Antibody Fv variants against a Eubacteriales glutamate-cysteine ligase

The antibody Fv covered a short helix of glutamate-cysteine ligase from Eubacteriales, along with the flanking loops, a nearby strand and the C-terminus. This surface mixed acidic and polar side chains with methionine, leucine and tryptophan.

Target: MIEYENYGKLESLAELENAIEMGLDIEFLLYDTRYNISWRDNKPFICECPEGVAKFFDTSELLLQRYEVGDNPLKSLWGDMKILSM

Starting Fv: VH: QVQLQESGPGLVKPSETLSVTCTVSGGSVSSKYTTWGWIRQPPGKGLEWIGSIFRNGNTYYNPSLKSRVTISVDTSKNQFSLKLSSVTAADTAVYYCARNTLRFDHFGIISVGIYFDHWGQGTLVTVSS VL: DIQMTQSPSTLSASVGDSVTITCRASQSIENYLAWYQQKPGKAPKLLIYKASTLESGVPSRFSGSGSGTEFTLTISSLQPDDFATYYCQQADPRLPTFGQGTKLEIK

Co-folded model of the target and the binder:
């Protein structure tokens, strides 16, 4: 298990929404799992790193609403995200 | 030092397509963390955002323009362009191209939002018979 | 759409005065707000982003404050170069919107 000690914290859900909408490559930890949010073919996706399969959504709003971690939508978990890079 | 310069037709007839091109110098239209936008200003009036194109190719347009707008990038010419179809006299304005560039803070991003930090000098397009 | 309303629409002041321009958002925009200065015949110039952060090269007599729905631009000790029109803009990447402008005129 790799523990990361240097990470950023989001100040709001709007910061996350804006970062995704601006096309940034976002890497973060959530409950000791590493994730990547990015874009491919004009669709946002999220995957567990390094071996996870990308899951695509029609919009960033749908990604945040419908991708679940532990039965919770990612939208509700933004405050627990540990940002590794953007 | 980045510079933006609009090139447009000056005069466009009603119902035709307005086309303006922004040439970028001193930087790349494909620069990472950069967003390109179009803003217009009818004579004597305020600023109206038309649309933006992001590094990932996503575009967003002002809903008030009823999908008459297309923004595109030509990387070989270091340009981005605006097309506005089916114009009327209400589309008479100075057309500005502009850039947003992110700045870094505690994890590398300072401004997560659209702040137009560089503008071209604008080009007047008149829609008239 | 987030509507941005500026007040006053026109403001008269003298060199050396301090003035305040107000911008109100129709819903909370947190601190995602910019201020621009525009002189006649010229493109707008970014003054302030993220509600209170001064753009590089902008004189320190310009300051911004506020969060949520109420924002102010303050210009202390007005200079002749400061007579211009000022716009606020909320910074949502999907649909940024501008206020209608405040014209600052010499008295």
């Amino acid at each position: 298990m790799i523990e990361y000690e240097n990470y950023g914290k989001l100040e709001s859900l709007a910061e996350l929404e804006n970062a995704i909408e601006m096309g940034l490559d976002i890497e973060f930890l959530l409950y000791d799992t590493r994730y990547n949010i990015s874009w491919r073919d004009n669709k946002p996706f999220i995957c567990e790193c390094p071996e996870g399969v990308a899951k695509f959504f029609d919009t960033s709003e749908l990604l945040l609403q419908r991708y679940e971690v532990g039965d919770n939508p990612l939208k509700s978990l933004w405050g627990d995200m540990k940002i590794l890079s953007m | 030092q980045v510079q933006l310069q609009e090139s447009g037709p000056g005069l466009v007839k009603p119902s035709e397509t307005l086309s303006v091109t922004c040439t970028v110098s001193g930087g790349s239209v494909s620069s990472k963390y950069t967003t390109w936008g179009w803003i217009r200003q009818p004579p004597g009036k305020g600023l109206e955002w038309i649309g933006s194109i992001f590094r990932n190719g996503n575009t967003y347009y002002n809903p008030s323009l009823k999908s008459r707008v297309t923004i595109s990038v030509d990387t070989s010419k270091n340009q981005f362009s605006l097309k506005l179809s089916s114009v009327t006299a209400a589309d008479t304005a100075v057309y500005y191209c502009a850039r947003n560039t992110l700045r870094f803070d505690h994890f590398g991003i300072i401004s997560v939002g659209i702040y137009f930090d560089h503008w071209g000098q604008g080009t007047l397009v008149t829609v008239s018979s | 759409d987030i509507q941005m309303t500026q007040s006053p629409s026109t403001l008269s002041a003298s060199v050396g005065d301090s003035v305040t321009i107000t911008c109100r958002a129709s819903q909370s925009i947190e601190n995602y707000l910019a201020w621009y200065q525009q002189k006649p015949g010229k493109a707008p110039k970014l003054l302030i982003y993220k509600a209170s952060t001064l753009e590089s090269g902008v004189p320190s007599r310009f300051s911004g404050s506020g969060s949520g729905t109420e924002f102010t631009l303050t210009i202390s000790s007005l200079q002749p170069d400061d007579f211009a029109t000022y716009y606020c803009q909320q910074a949502d990447p999907r649909l940024p919107t501008f206020g209608q402008g405040t014209k600052l005129e010499i008295k």

All structures and effects on binding were computed, not measured. Binder residues carry the prefix VH or VL, whereas target residues have none, and numbering is sequential along each chain. Each variant was built on and compared with the baseline, the best design up to that point.

1. VH V112I altered a valine that lay against E15, N18 and A19 and hydrogen-bonded to N18 through its backbone, while VL E30D shortened a hydrogen-bond partner of S12. Predicted binding was greatly reduced. The isoleucine kept the packing, but both hydrogen bonds disappeared. Aspartate may have been too short to reach S12 properly, although either replacement could have been responsible.

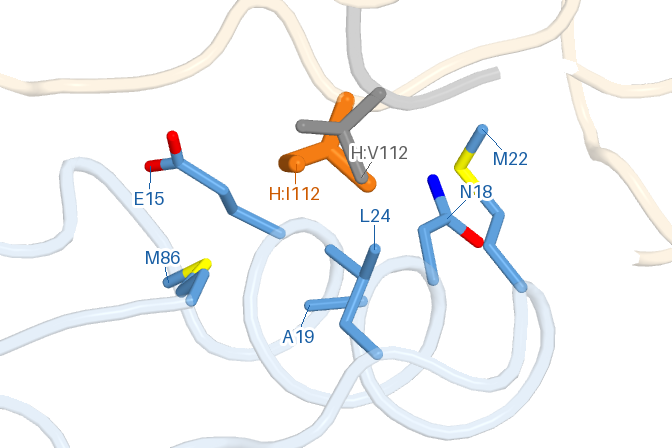
VH V112I near E15, N18 and A19, with the old side chain gray, the new one orange and target residues blue. Each close-up shows one of several predicted models, with close polar atoms joined by dashes; the description keeps to bonds found in a majority of the models.

2. VH N56S changed a residue resting on W39, and VH F107D removed a ring that contacted G8 and I83. The variant was a poorer predicted binder. Serine still met W39, but aspartate only grazed K9, and the Fv shifted, separating VL E30 from S12. Exchanging a nonpolar contact for a charge may have prompted the movement.

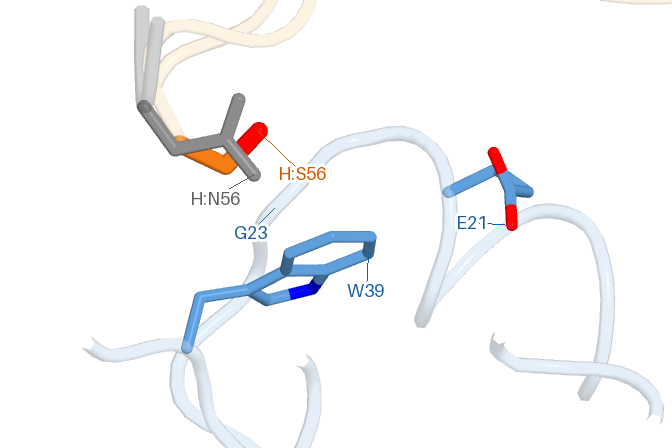
VH N56S beside E21, G23 and W39.

3. VH G57L added bulk at a position without steady target contact, and VH I109T put a polar residue in place of one lying against M86. The pair was predicted to weaken binding sharply. The Fv moved, threonine met E11 instead, and VH L102 left M22. Lost nonpolar packing and lost glycine flexibility were both plausible causes.

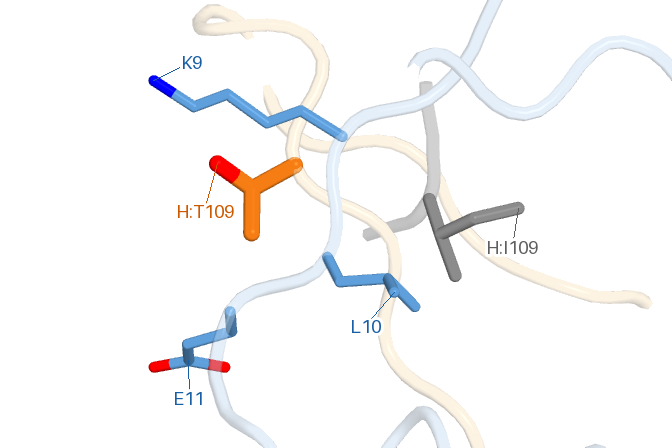
VH I109T near K9, L10 and E11, with the old binder overlaid on the new pose.

4. VH R55T replaced an arginine with no lasting target contact, and VL Y32F took the hydroxyl from a ring that brushed S12, A14, E15 and N18. Predicted binding improved, and both replacements entered the baseline. Phenylalanine settled against A14 and E15, while threonine remained unengaged. The less polar ring probably fitted the helix better, though its effect was not isolated.

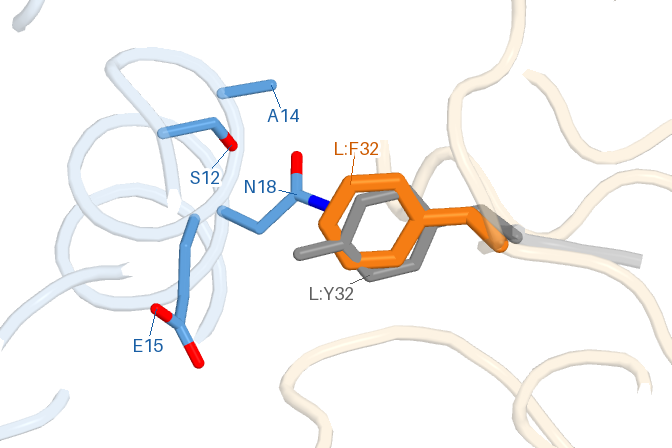
VL Y32F with S12, A14, E15 and N18.

5. VH F104K replaced a ring that skimmed M86, and VL P93L replaced a proline seated on N18 and M22. This combination was expected to reduce affinity substantially. Lysine found no partner, leucine added E21 to the proline's contacts, and VH Y33 lost its hydrogen bond to the M86 backbone. Proline's rigidity may have mattered more than the extra contact.

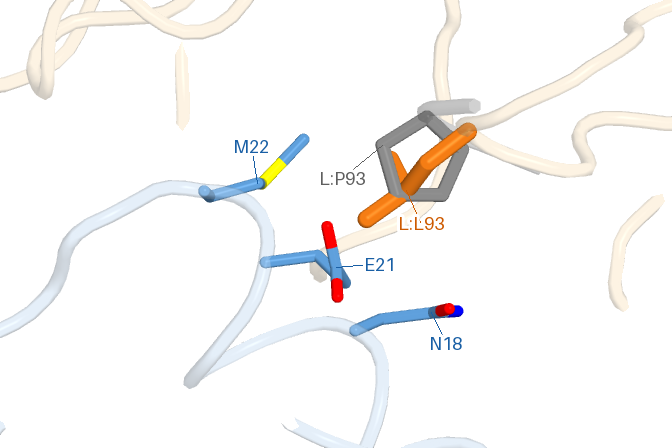
VL P93L next to N18, E21 and M22.

6. VH Y60H exchanged a hydrogen-bond partner of E21, and VH V112I again enlarged the valine on E15, N18 and A19. The variant was a better predicted binder and became the baseline. Histidine bonded to both the side chain and backbone of E21, while isoleucine gave up the N18 hydrogen bond but reached M86. VL R94 also gained a salt bridge with E17. Isoleucine's acceptance here pointed to VL E30D as the likelier liability in variant 1.

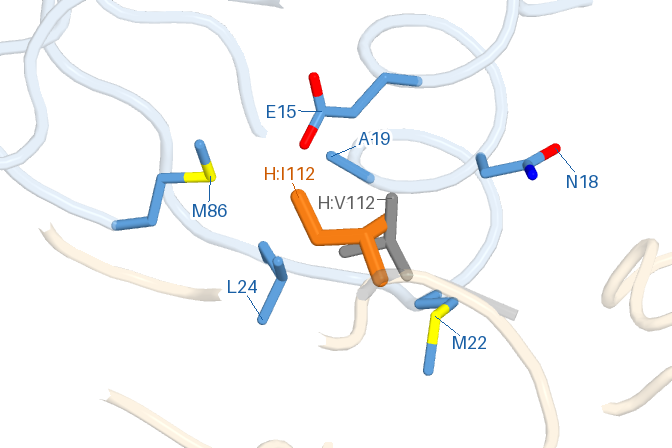
VH V112I among E15, N18, A19 and M86.

7. VH F54I and VH F104S removed rings lying on M22 and Y4, respectively. Predicted binding was essentially unchanged, and the baseline was retained. Isoleucine maintained the M22 contact, suggesting that an aliphatic group could serve there. Serine made no steady contact, and new packing by VH I110 and VH I114 may have offset losses at VH Y33.

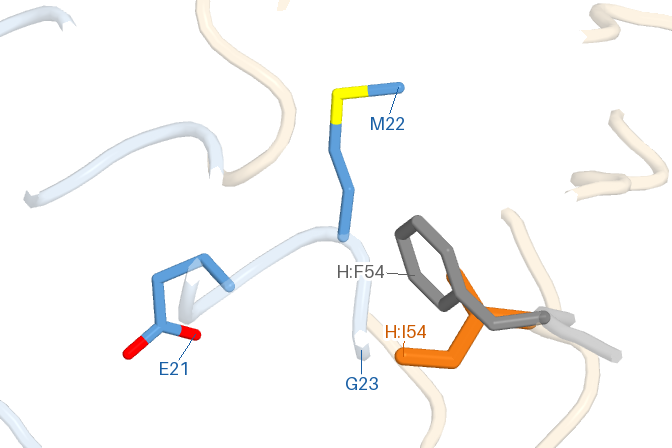
VH F54I beside E21, M22 and G23.

8. VH N100R enlarged a residue at the edge of M22, and VH F107S removed a ring in faint contact with N6, Y7 and G8. Together they were predicted to be very harmful. The complex could not be modelled reliably, so new contacts were unknown. A bulky charge near M22 or an altered CDR-H3 shape might have been responsible.

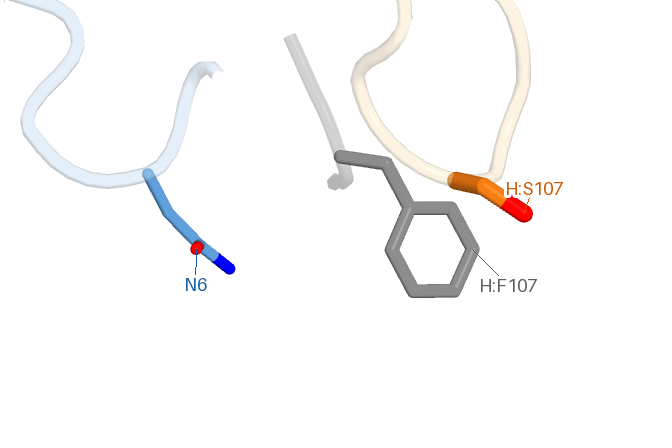
VH F107S near N6, with the variant overlaid on the baseline pose.

9. VH I112R replaced the isoleucine covering E15, N18, A19 and M86, and VH I114R replaced one that just reached M22. Predicted binding fell steeply. No dependable placement of the Fv emerged. Despite the nearby glutamates, two long, charged side chains probably suited this partly nonpolar patch poorly.

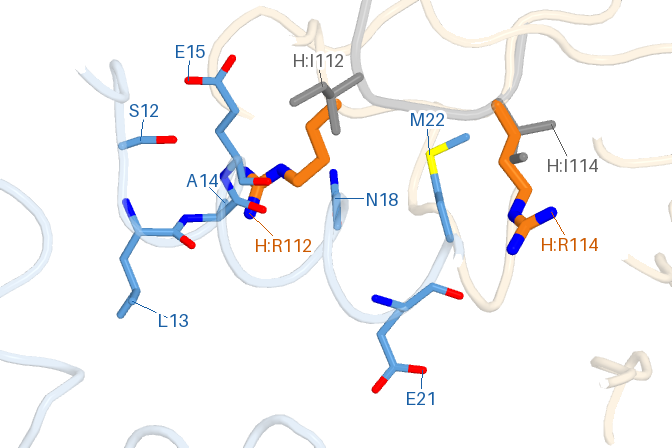
VH I112R and VH I114R near E15, N18, E21 and M22, with the variant overlaid on the baseline pose.

10. VH Y33R changed a tyrosine that contacted I2, L24 and M86 and bonded to the I2 and M86 backbones. VL R94L changed the arginine that paired with E17 and leaned on E21. The variant was expected to have reduced affinity. The new arginine kept L24 and M86 but not I2, and leucine kept only E21. VH H60 also lost its bond to the E21 backbone, which may have contributed.

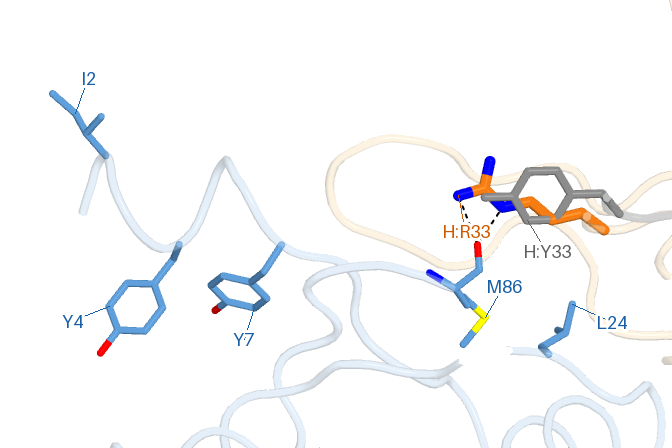
VH Y33R with I2, L24 and M86.

11. VL E30Q neutralized the partner of S12, and VL R94N neutralized the residue touching E17 and E21. A much poorer predicted binder resulted. Glutamine still bonded to S12 and asparagine still met E21, but the E17 salt bridge and the bond from VH H60 to the E21 backbone were gone. Both VL R94 variants lost that backbone bond, suggesting that arginine helped organize the contacts around E21.

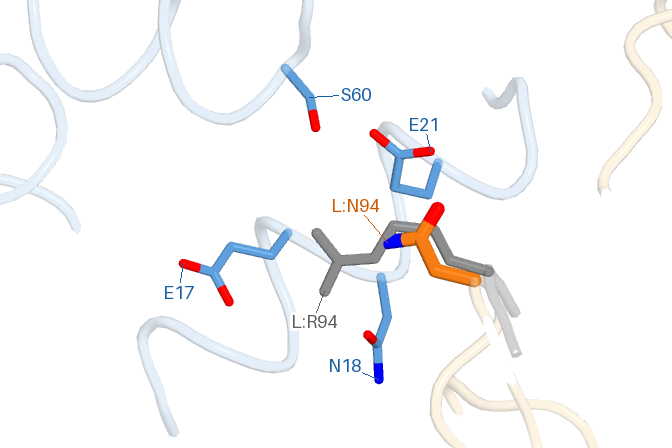
VL R94N near E17, N18 and E21.

12. VH Y33S trimmed the tyrosine spanning I2, L24 and M86, and VH D105T removed a charge with no stable target contact. The pair was predicted to strengthen binding and was carried forward. Serine preserved the bond to the M86 backbone, and threonine stayed unengaged. VH L102 moved from M22 to M86 and VH I114 met M22, perhaps because the smaller residue allowed repacking. The E17 salt bridge lapsed, so it appeared dispensable.

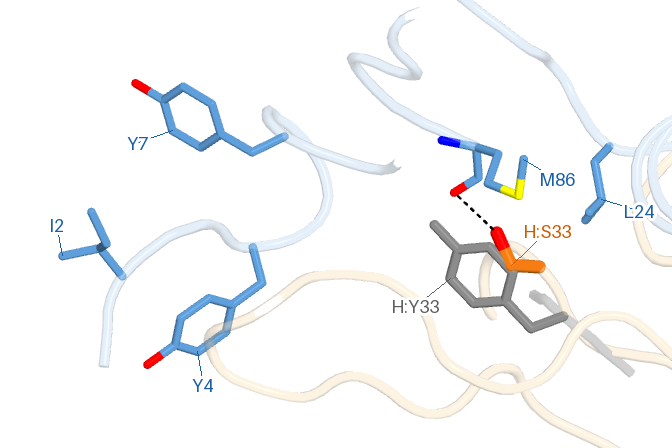
VH Y33S with I2, L24 and M86.

13. VH F104K and VH G108Q altered two positions that lacked steady target contact in this baseline. They were predicted to be harmless but were not adopted. Lysine bonded to the M86 backbone without evident net benefit, and glutamine found no partner. This tolerance suggested that VL P93L had been the main problem in variant 5.

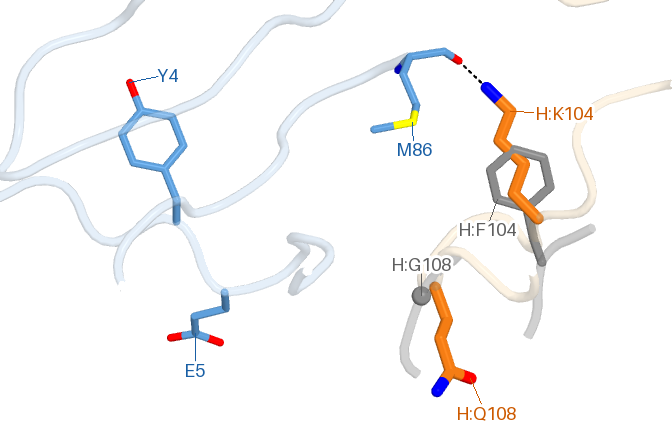
VH F104K and VH G108Q near Y4, E5 and M86.

14. VL E30N shortened and neutralized the partner of S12, and VL F32R replaced the ring on A14 and E15. Predicted binding was severely reduced. Asparagine scarcely reached S12, arginine only brushed A14 and N18, and the Fv shifted, with CDR-H3 meeting G8, K9 and E11. CDR-L1 had probably lost its hold on the start of the helix.

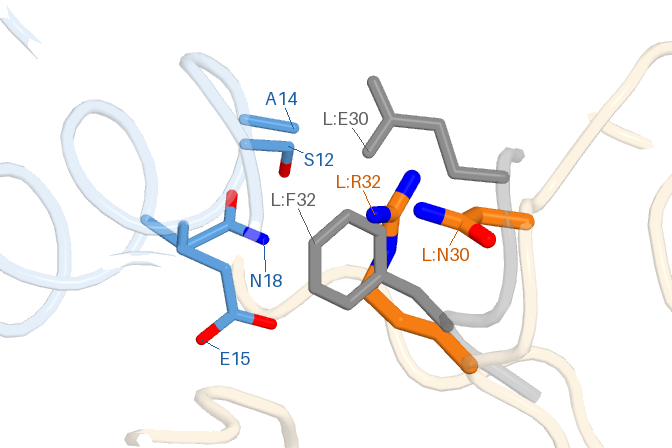
VL F32R and VL E30N beside S12, A14, E15 and N18.

15. VH H106D placed an acid at a position without persistent contact, and VL F32Y restored the hydroxyl to the ring on A14 and E15. These replacements were predicted to weaken binding. Tyrosine bonded to the E15 backbone but lost the packing, aspartate engaged nothing, and VH S33 and VH L102 parted from M86. As in variant 4, the helix seemed to prefer a nonpolar ring, although the added charge could also have mattered.

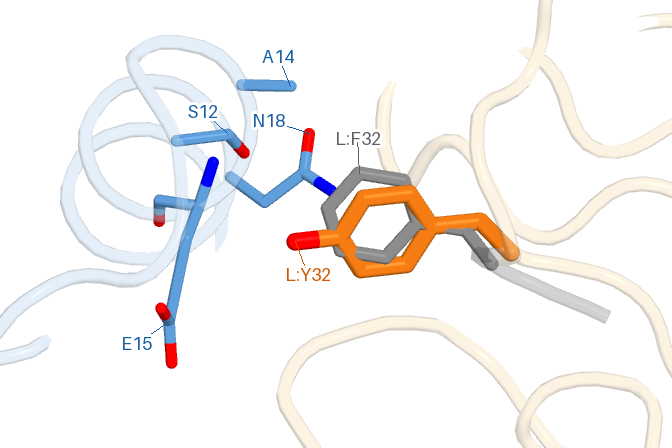
VL F32Y with S12, A14, E15 and N18.

16. VH H60Y reverted the histidine bonded to E21, and VL F32L made the side chain on A14 and E15 aliphatic. Expected affinity dropped markedly. Tyrosine retained the hydrogen bonds to E21, whereas leucine made only glancing contact with A14 and N18. Loss of the flat ring was therefore the likelier cause.

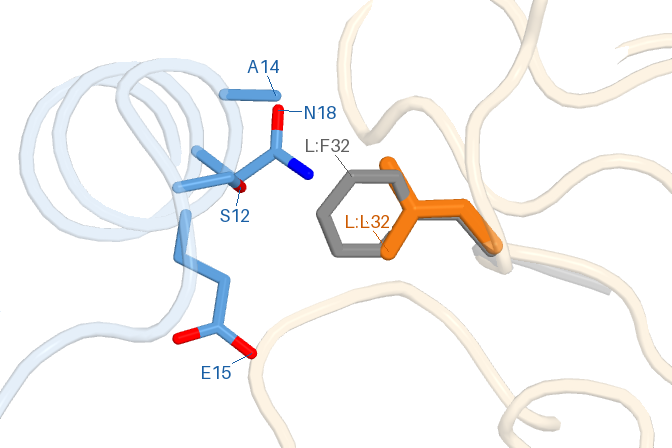
VL F32L with S12, A14, E15 and N18.

Variant 12 was the best design overall and a far better predicted binder than the starting Fv, with a confidently modelled interface. It carried VH Y33S, VH R55T, VH Y60H, VH D105T, VH V112I and VL Y32F.

Final Fv: VH: QVQLQESGPGLVKPSETLSVTCTVSGGSVSSKSTTWGWIRQPPGKGLEWIGSIFTNGNTHYNPSLKSRVTISVDTSKNQFSLKLSSVTAADTAVYYCARNTLRFTHFGIISIGIYFDHWGQGTLVTVSS VL: DIQMTQSPSTLSASVGDSVTITCRASQSIENFLAWYQQKPGKAPKLLIYKASTLESGVPSRFSGSGSGTEFTLTISSLQPDDFATYYCQQADPRLPTFGQGTKLEIK

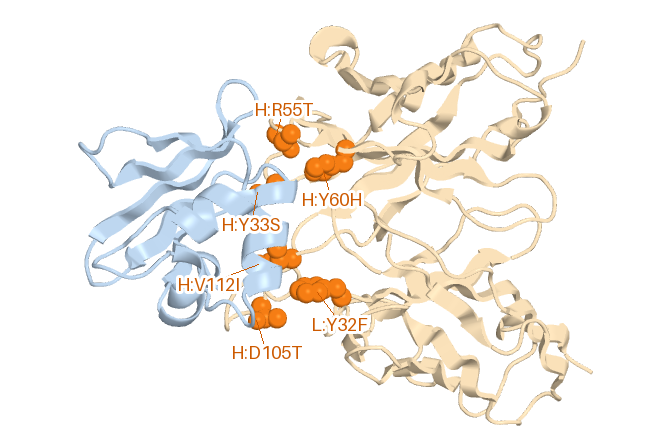
The final complex, with the target pale blue, the binder pale orange and side chains differing from the start as orange spheres.

Because replacements came in pairs, preferences at single positions remained inferences. Along the helix, the predictions favored nonpolar packing: phenylalanine at VL 32 on A14 and E15, proline at VL 93 on N18, E21 and M22, and isoleucine at VH 112 spanning the helix and M86. Hydrophobic residues at VH 54, VH 102, VH 109 and VH 114 covered M22, L24 and M86. Around this core, they favored glutamate at VL 30 for S12, histidine at VH 60 and arginine at VL 94 for E21, and a small hydrogen-bonding residue at VH 33 for the M86 backbone. VL K50 paired with E11, and VH N56 and VH N58 met G23 and W39. The predictions disfavored new arginines facing the helix, polar replacements at VH 107 or VH 109, shortening or neutralizing VL E30, and giving up VL F32, VL P93 or VL R94.